Reading an antibody interface on prephenate dehydrogenase

The surface that this binder covers is a face built mostly from helices, with a short loop at one edge. The target is prephenate dehydrogenase from Alteromonadaceae, and the sequence used may be one domain of it. The binder is an antibody Fv, a heavy and a light variable domain. Both the structures and the outcomes described here are computed by a model that scores predicted interfaces; none is measured.

Target: MLNILENIRQNLALAYEKAQECDQILDQLQQNGQGKFSAIFTDGFVTQATRFKPYVEEIAQDFYPYTQLSEAQQQQIEPQVLAAIVVKLEKVFSTQAKFQQSVSEAE
Starting antibody: VH: QVQLQQPGAELVKPGASVKLSCKASGYKFTESYIHWVKQRPGHGLEWIGEIWIEFNLINYNEKIQKKATLTADKSSSTAFMQLSSLTSEDSAVYYCARESPNQFLGVWGAGTTVTVSS VL: DILLTQSPAILSVSPGERVSFSCRASQSVSDQLHWYQQRTNGSPRLLIKYATERVSGIPSRFSGSGSGTDFTLSINSVESEDIANYYCQQSNGLPRTFGSGTKLEIK

Co-folded model of the target and the binder:
Amino acid sequence: MLNILENIRQNLALAYEKAQECDQILDQLQQNGQGKFSAIFTDGFVTQATRFKPYVEEIAQDFYPYTQLSEAQQQQIEPQVLAAIVVKLEKVFSTQAKFQQSVSEAE
Amino acid sequence: QVQLQQPGAELVKPGASVKLSCKASGYKFTESYIHWVKQRPGHGLEWIGEIWIEFNLINYNEKIQKKATLTADKSSSTAFMQLSSLTSEDSAVYYCARESPNQFLGVWGAGTTVTVSS
Amino acid sequence: DILLTQSPAILSVSPGERVSFSCRASQSVSDQLHWYQQRTNGSPRLLIKYATERVSGIPSRFSGSGSGTDFTLSINSVESEDIANYYCQQSNGLPRTFGSGTKLEIK
Repeated sequence: MLNILENIRQNLALAYEKAQECDQILDQLQQNGQGKFSAIFTDGFVTQATRFKPYVEEIAQDFYPYTQLSEAQQQQIEPQVLAAIVVKLEKVFSTQAKFQQSVSEAE
Repeated sequence: QVQLQQPGAELVKPGASVKLSCKASGYKFTESYIHWVKQRPGHGLEWIGEIWIEFNLINYNEKIQKKATLTADKSSSTAFMQLSSLTSEDSAVYYCARESPNQFLGVWGAGTTVTVSS
Repeated sequence: DILLTQSPAILSVSPGERVSFSCRASQSVSDQLHWYQQRTNGSPRLLIKYATERVSGIPSRFSGSGSGTDFTLSINSVESEDIANYYCQQSNGLPRTFGSGTKLEIK
């Protein structure tokens, strides 16, 4: 269980770093009047935003309670409860990758 | 040698703001939370809030709303707390403390004494 | 907010005596209860985490017990260096809260 929680934390950190990079590009596009700006995700998140950071912050907030458990409590976590967090992370990574590829191709 | 380094004292005027620093060393700054705790002379400890450095996720004590703003600078491994609209009730020692997995608040700074005087 | 009530406010004992500190929570905090020592002019020092787990480097004369709402810190043979204020703190809910403290004095 500790390895699973640490892996989620590391991937969340990576998604956040990528979100900052992607959001800087989105800021430049908006300043230049380029692109269409609507919510990045239409389902799977409570958040509705035109940037990536708020979505990663939602995942971090979902994960926060598990980081506050004692080791004994962490061993009682059913793996399925963590699956929802992983699904959200995968959605973010996939969309970030597609966005970064589209930006690279336009350059 | 995990350490949290805080300046010893700050003298400020009523109505002003002050930004307190907490410089971390000896661990990966982004892997933990930084908590801030207030202690007035002759009083106990009051939790101000926490910041999850990695994700800039902040929880504040509701009773201290609009007084404190927590931030962090990852490049300098420094957490900050800005206190605004200072009054004599804000004169206190302010501690920062590190929360790490399964160790909770095992490392504390020496505290910064804030004195608000006219 | 979860209220932590510490009693008594002052404990006065002779060297070598056993002493117990009480902390009662207004609602269950599970095992999320921690004990700190604060000597005059010092920073808080974590003694016991998660109700019962002594922190590395803390003398074996310190121990913690309890769960839910009733918690006890014990020193089985008080030494002069133990003169301090002792605080409990809960991490089960937000905001985090501390007890009002118990001062240990040596007769």

Residues are numbered sequentially along each chain. The target's helices offer aromatic F63 and Y64, small A13 and A60, polar Q61, Q68 and Q73, and a positive charge at R9; L69 and S70 form the loop. In the starting design, heavy W52 lies across A60, F63, Y64 and T67, while heavy F55 sits among L12, A13, Y16 and A60. Heavy E54 pairs with R9. The light chain covers the loop side, where D31 hydrogen-bonds to S70, Q32 to Q73 and the backbone of Q68, and Y50 rests on S70. Each variant below is made from the best design so far, the current lead.

The first variant carries heavy E99Q/P101M, both in CDR-H3. Its predicted affinity rises, and it becomes the current lead. E99 hydrogen-bonds to target Q68, and Q99 keeps that bond. P101 has no steady partner, whereas M101 comes lightly against E6. A likely reason is that neutral glutamine can still pair with a polar partner, without a negative charge that this contact does not need.

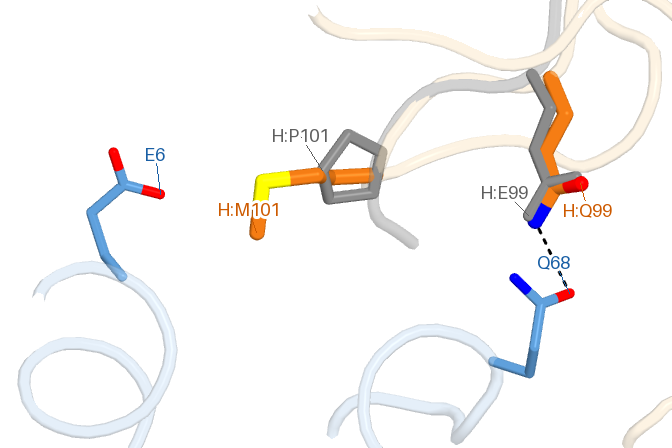
Heavy E99Q/P101M near target E6 and Q68, with the old side chains in gray, the new ones in orange and the target's residues in blue. The close-ups each come from a single predicted structure, whose polar contacts are dashed; some don't hold up in repeat predictions, and the text doesn't count them.

Next come heavy L57I/F104L and light D31N. This variant is much less likely to bind, by the model, and the current lead stays. Heavy L57 packs against A60, Q61 and Y64; I57 shifts to E57 and Q61. F104 loses a slight contact with Q68, and light N31 trades the bond to S70 for one to Q73. The weaker hold on Y64 may matter, but three edits arrive together and none can be singled out.

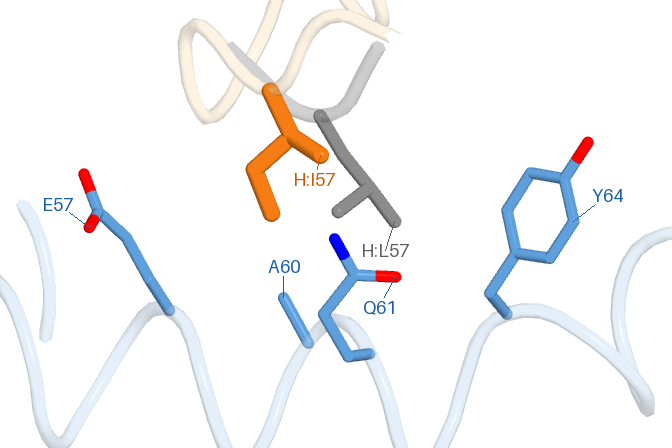
Heavy L57I beside target E57, A60, Q61 and Y64.

Heavy Y33F/Q103E follows, and it is predicted to bind better, so it becomes the current lead. Y33 stacks on Y64 and hydrogen-bonds to T67 and Q68; F33 keeps the stacking and gives up both bonds. Residue 103 has no steady contact before or after. Heavy E54 also loses its salt bridge with R9 and rests on A13 instead. The contact list alone would not forecast a gain. Perhaps a purely nonpolar ring suits this spot beside Y64 better than one with a polar hydroxyl.

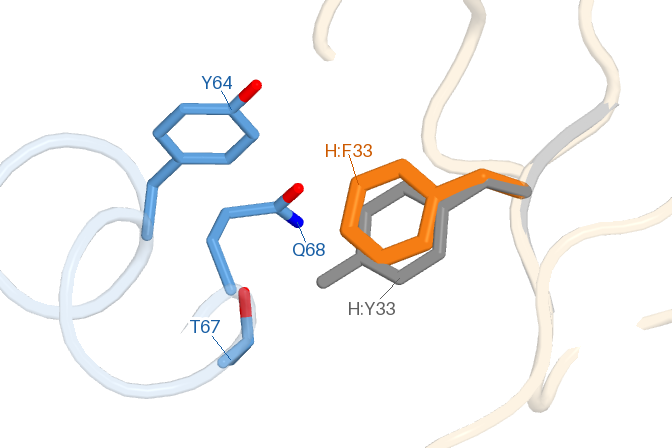
Heavy Y33F beside target Y64, T67 and Q68.

The next variant combines heavy E50D/N56G with light Y50F. It is predicted to be harmless, about level with the current lead, which stays. Heavy E50 hydrogen-bonds to Y64 and packs on it, while the shorter D50 makes only a slight contact there. Heavy N56 gives up a faint touch on Y16. Light F50 still covers S70 and adds L69, which suggests that the ring matters more at this position than its hydroxyl.

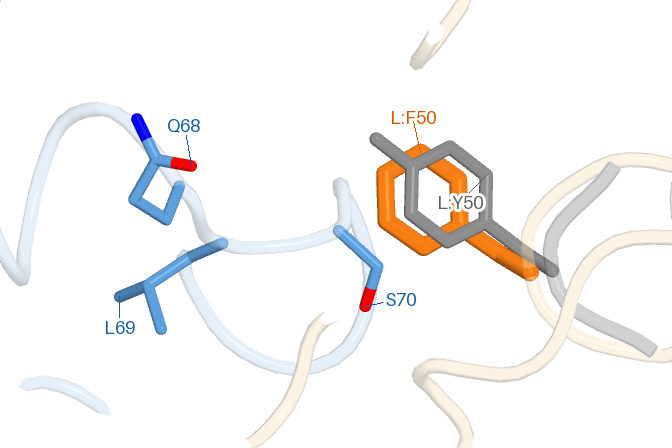
Light Y50F beside target Q68, L69 and S70.

Heavy E50V/L57Q is then joined to light Y50N. The combination is predicted to be severely damaging, and the current lead is kept. Before the edits, heavy E50 bonds to Y64, heavy L57 packs on A60 and Q61, and light Y50 covers S70. Afterwards the model finds no placement it trusts, so there are no new contacts to read. One plausible factor is polarity, since valine cannot replace the hydrogen bond of E50 and glutamine is a poor match for the nonpolar contact of L57.

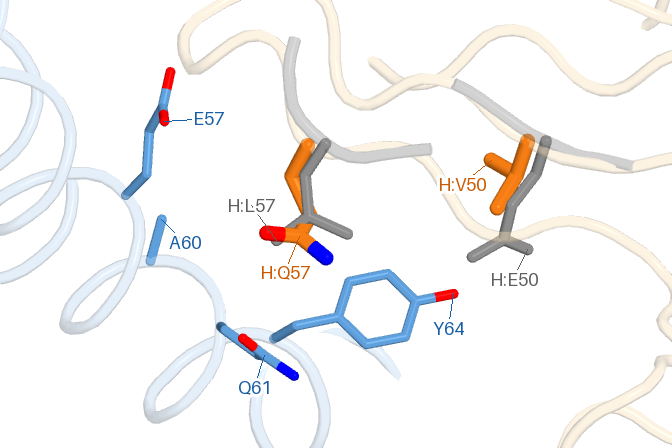
Heavy E50V/L57Q beside target E57, A60, Q61 and Y64.

Another variant pairs heavy L57I with light S30N/R96P. Predicted affinity falls sharply, leaving the current lead in place. Heavy I57 holds the same neighbors as L57, A60 and Q61. On the light chain, S30 hydrogen-bonds to Q73, but N30 only grazes it. R96 hydrogen-bonds to Y64 and Q68, and P96 reaches neither. Proline's side chain cannot form such bonds, which probably contributes to the loss.

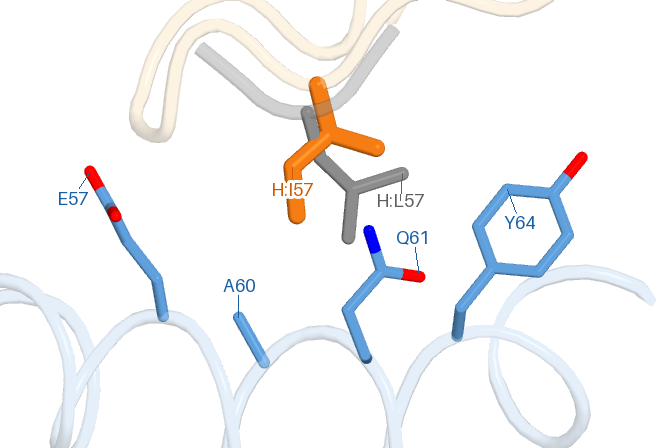
Heavy L57I beside target E57, A60, Q61 and Y64.

Heavy N102K now appears with light Q32F/Y50L. By the model this variant is far less likely to bind, and the current lead does not change. Heavy N102 lightly meets E71 and Q74, and K102 has no steady contact. Light Q32 bonds to Q73 and the backbone of Q68; F32 packs on Q73 and L69 but makes neither bond. Light L50 keeps only a faint contact with S70. Heavy E54 regains its salt bridge with R9, which evidently does not make up the difference. Losing the polar bonds of Q32 is one likely cost.

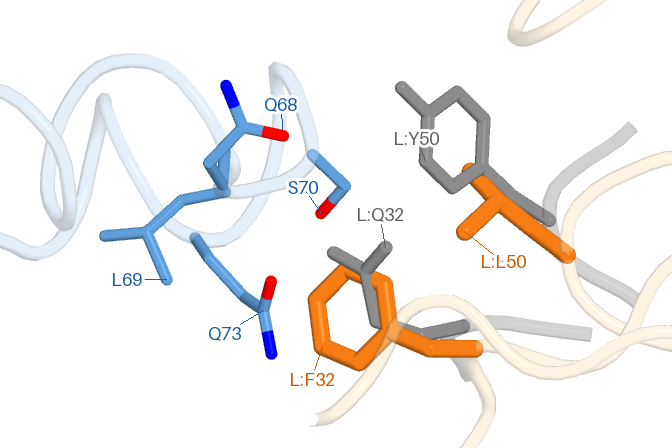
Light Q32F/Y50L beside target Q68, L69, S70 and Q73.

In the next variant, heavy I34M/S100K is combined with light S30A. The set is predicted to be advantageous and becomes the current lead. Heavy residues 34 and 100 have no steady target contact in either form, and light A30 gives up the hydrogen bond from S30 to Q73. The gains appear elsewhere: heavy E31 forms a salt bridge with R9, W52 packs on F63, and M101 packs on L5. The attraction between opposite charges at E31 and R9 may help, though which edit prompts these changes is unclear.

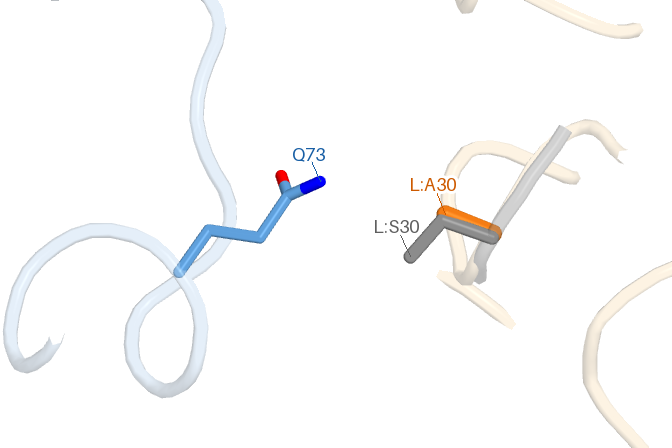
Light S30A beside target Q73.

Heavy F33I and light A30Y are tried together. They are predicted to bind worse, and the current lead stands. Heavy F33 packs on Y64 and T67, while I33 keeps only Y64. Light Y30 touches Q73 as lightly as A30 did, so its added bulk earns no firmer contact. Heavy M101 also leaves E6 and R9 for L2. Isoleucine is nonpolar but has no aromatic ring to set against Y64, a plausible part of the loss.

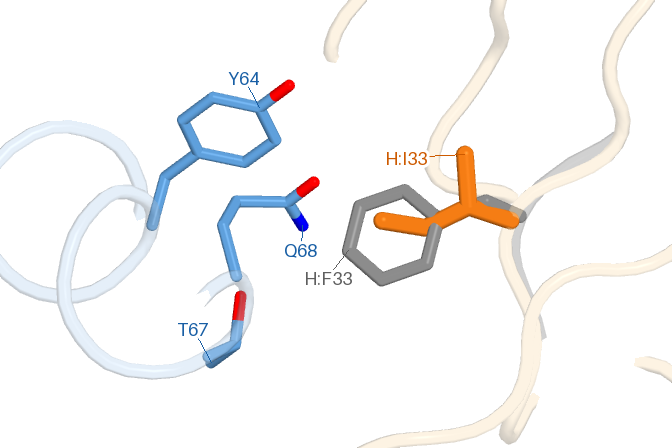
Heavy F33I beside target Y64, T67 and Q68.

Heavy Q99S is paired with light Y50K. This variant is predicted to be strongly damaging, so the current lead remains. In that lead, heavy Q99 hydrogen-bonds to Q68, and light Y50 packs on L69 and S70 and bonds to the backbone of Q68. The model offers no reliable placement for the variant, so the new contacts are unknown. Serine is shorter than glutamine, and lysine replaces an aromatic ring with a flexible charged chain; either could hurt.

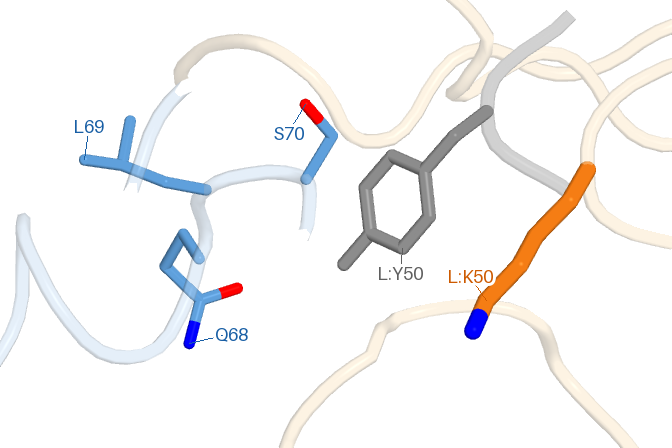
Light Y50K beside target Q68, L69 and S70.

Heavy W52Y/N59S changes two positions in CDR-H2. Predicted affinity drops a long way, and the current lead holds. W52 spans A60, F63, Y64 and T67, and N59 hydrogen-bonds to Y64. Again no trustworthy pose emerges, so the contacts cannot show what fails. Tyrosine is aromatic but smaller than tryptophan, and it may cover less of this broad nonpolar patch.

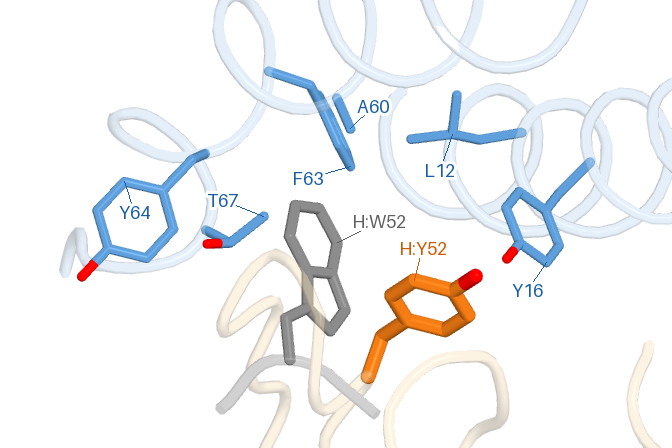
Heavy W52Y beside target L12, Y16, A60, F63, Y64 and T67.

Heavy E31D/N59D is joined by light Y50E. The model expects much poorer binding, and the current lead is retained. Heavy E31 has a salt bridge with R9, but D31, with the same charge on a shorter side chain, only brushes it. D59 loses the hydrogen bond of N59 to Y64. Light E50 packs on S70 alone, without L69 or the bond to Q68. Shorter reach at heavy 31 and lost aromatic cover at light 50 are both reasonable suspects.

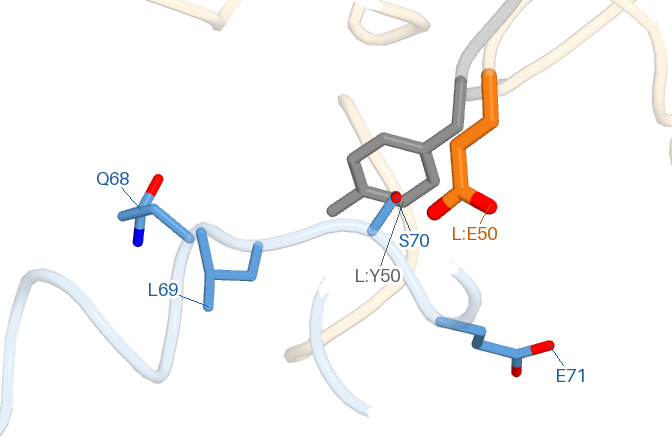
Light Y50E beside target Q68, L69, S70 and E71.

Heavy F33A/L57I comes with light Y50L. This group is predicted to be very harmful, and the current lead stays. Heavy A33 is left with a faint contact on Y64, while I57 keeps A60 and Q61 and adds Y64. Light L50 packs on S70 only. Heavy E31 loses R9 as E54 regains it. Alanine is too small to replace the ring of F33, which probably accounts for some of the fall.

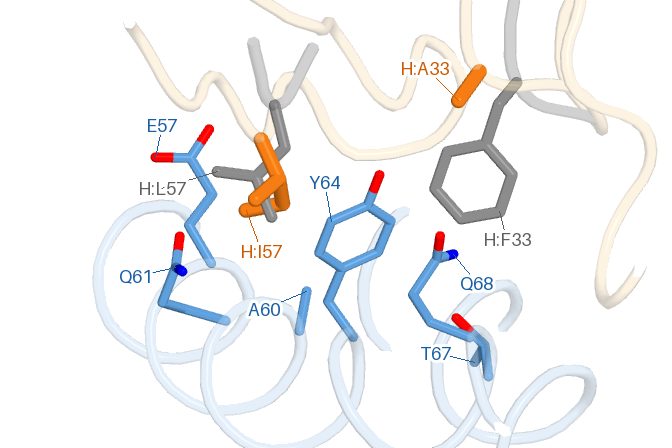
Heavy F33A/L57I beside target E57, A60, Q61, Y64, T67 and Q68.

Heavy N56D/F104P is next. It is predicted to be tolerated, with no real change, and the current lead is not replaced. Residue 56 has no steady contact in either form, and P104 gives up only the slight touch of F104 on Q68. Nearby, heavy N102 exchanges a bond to the backbone of T67 for one to that of Q68. Edits at positions with so little contact would be expected to matter little.

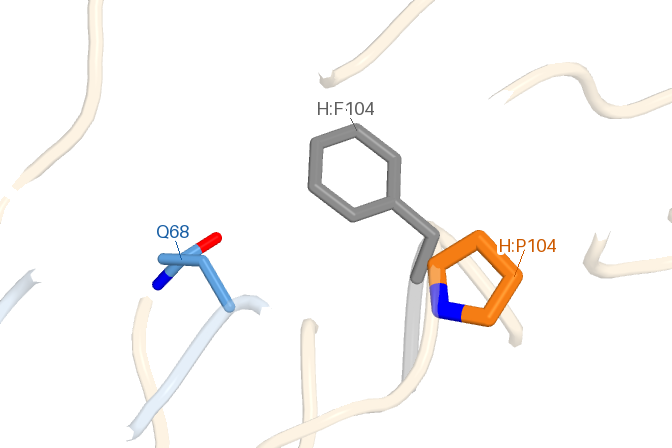
Heavy F104P beside target Q68.

Heavy L57I returns with light D31M/Y50R. Predicted affinity falls, plainly though not drastically, and the current lead remains. Heavy I57 again matches L57 in its contacts with A60 and Q61. Light D31 bonds to S70 and packs on Q73, whereas M31 reaches neither. Light R50 keeps S70 but loses L69 and the bond to Q68. Methionine cannot supply the polar contact of D31, a likely contributor.

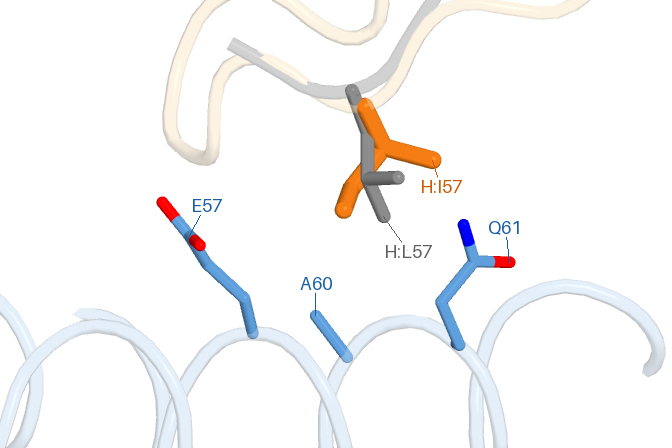
Heavy L57I beside target E57, A60 and Q61.

Heavy F33L/F104L is combined with light Y50I. The variant is predicted to bind far worse, so the current lead stands. Heavy L33 only skims Y64 and Q68, and light I50 has no steady contact. Heavy W52 also loses A60 and T67, although E54 pairs with R9 again. Two aromatic rings at the interface give way to aliphatic side chains, and this probably weakens both sides of it.

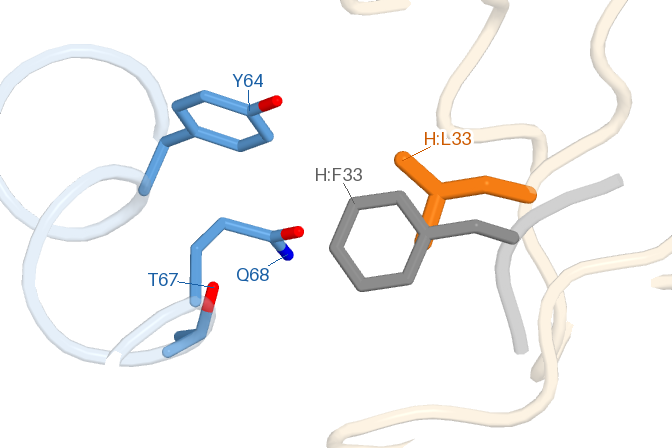
Heavy F33L beside target Y64, T67 and Q68.

The best design overall is therefore the lead set by heavy I34M/S100K with light S30A, which also carries heavy Y33F/E99Q/P101M/Q103E. Its predicted affinity is far above that of the starting antibody.

Final antibody: VH: QVQLQQPGAELVKPGASVKLSCKASGYKFTESFMHWVKQRPGHGLEWIGEIWIEFNLINYNEKIQKKATLTADKSSSTAFMQLSSLTSEDSAVYYCARQKMNEFLGVWGAGTTVTVSS VL: DILLTQSPAILSVSPGERVSFSCRASQSVADQLHWYQQRTNGSPRLLIKYATERVSGIPSRFSGSGSGTDFTLSINSVESEDIANYYCQQSNGLPRTFGSGTKLEIK

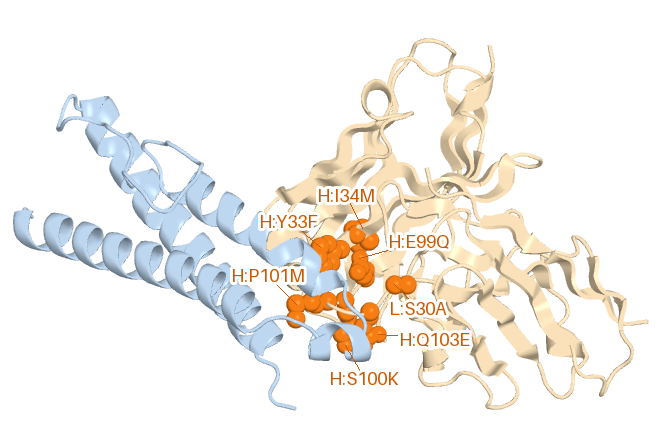
The whole final complex, with the target in pale blue, the binder in pale orange and the side chains that differ from the start as orange spheres.

What this target wants, as far as the predictions show, is an aromatic heavy-chain center with polar contacts around it. They favor phenylalanine at heavy 33, against Y64 and T67; isoleucine, leucine and alanine all appear in poorer variants. They favor keeping tryptophan at heavy 52 and leucine at heavy 57, although isoleucine at 57 often keeps the same contacts, so its repeated presence in losing variants is unexplained. At heavy 50 an acid looks suitable, while valine appears in a failure. Glutamate at heavy 31 suits R9, asparagine at heavy 59 suits Y64, and glutamine at heavy 99 suits Q68. Methionine at heavy 101 adds nonpolar contact.

On the light chain, position 50 calls for an aromatic ring: phenylalanine is tolerated, but aliphatic, charged and small polar replacements all sit in losing variants. D31, Q32 and R96 are best left as polar partners for S70, Q73, Q68 and Y64. Heavy 56 seems free to vary. Because every variant combines edits, these are leanings rather than proofs, and whether any of these antibodies binds remains unknown.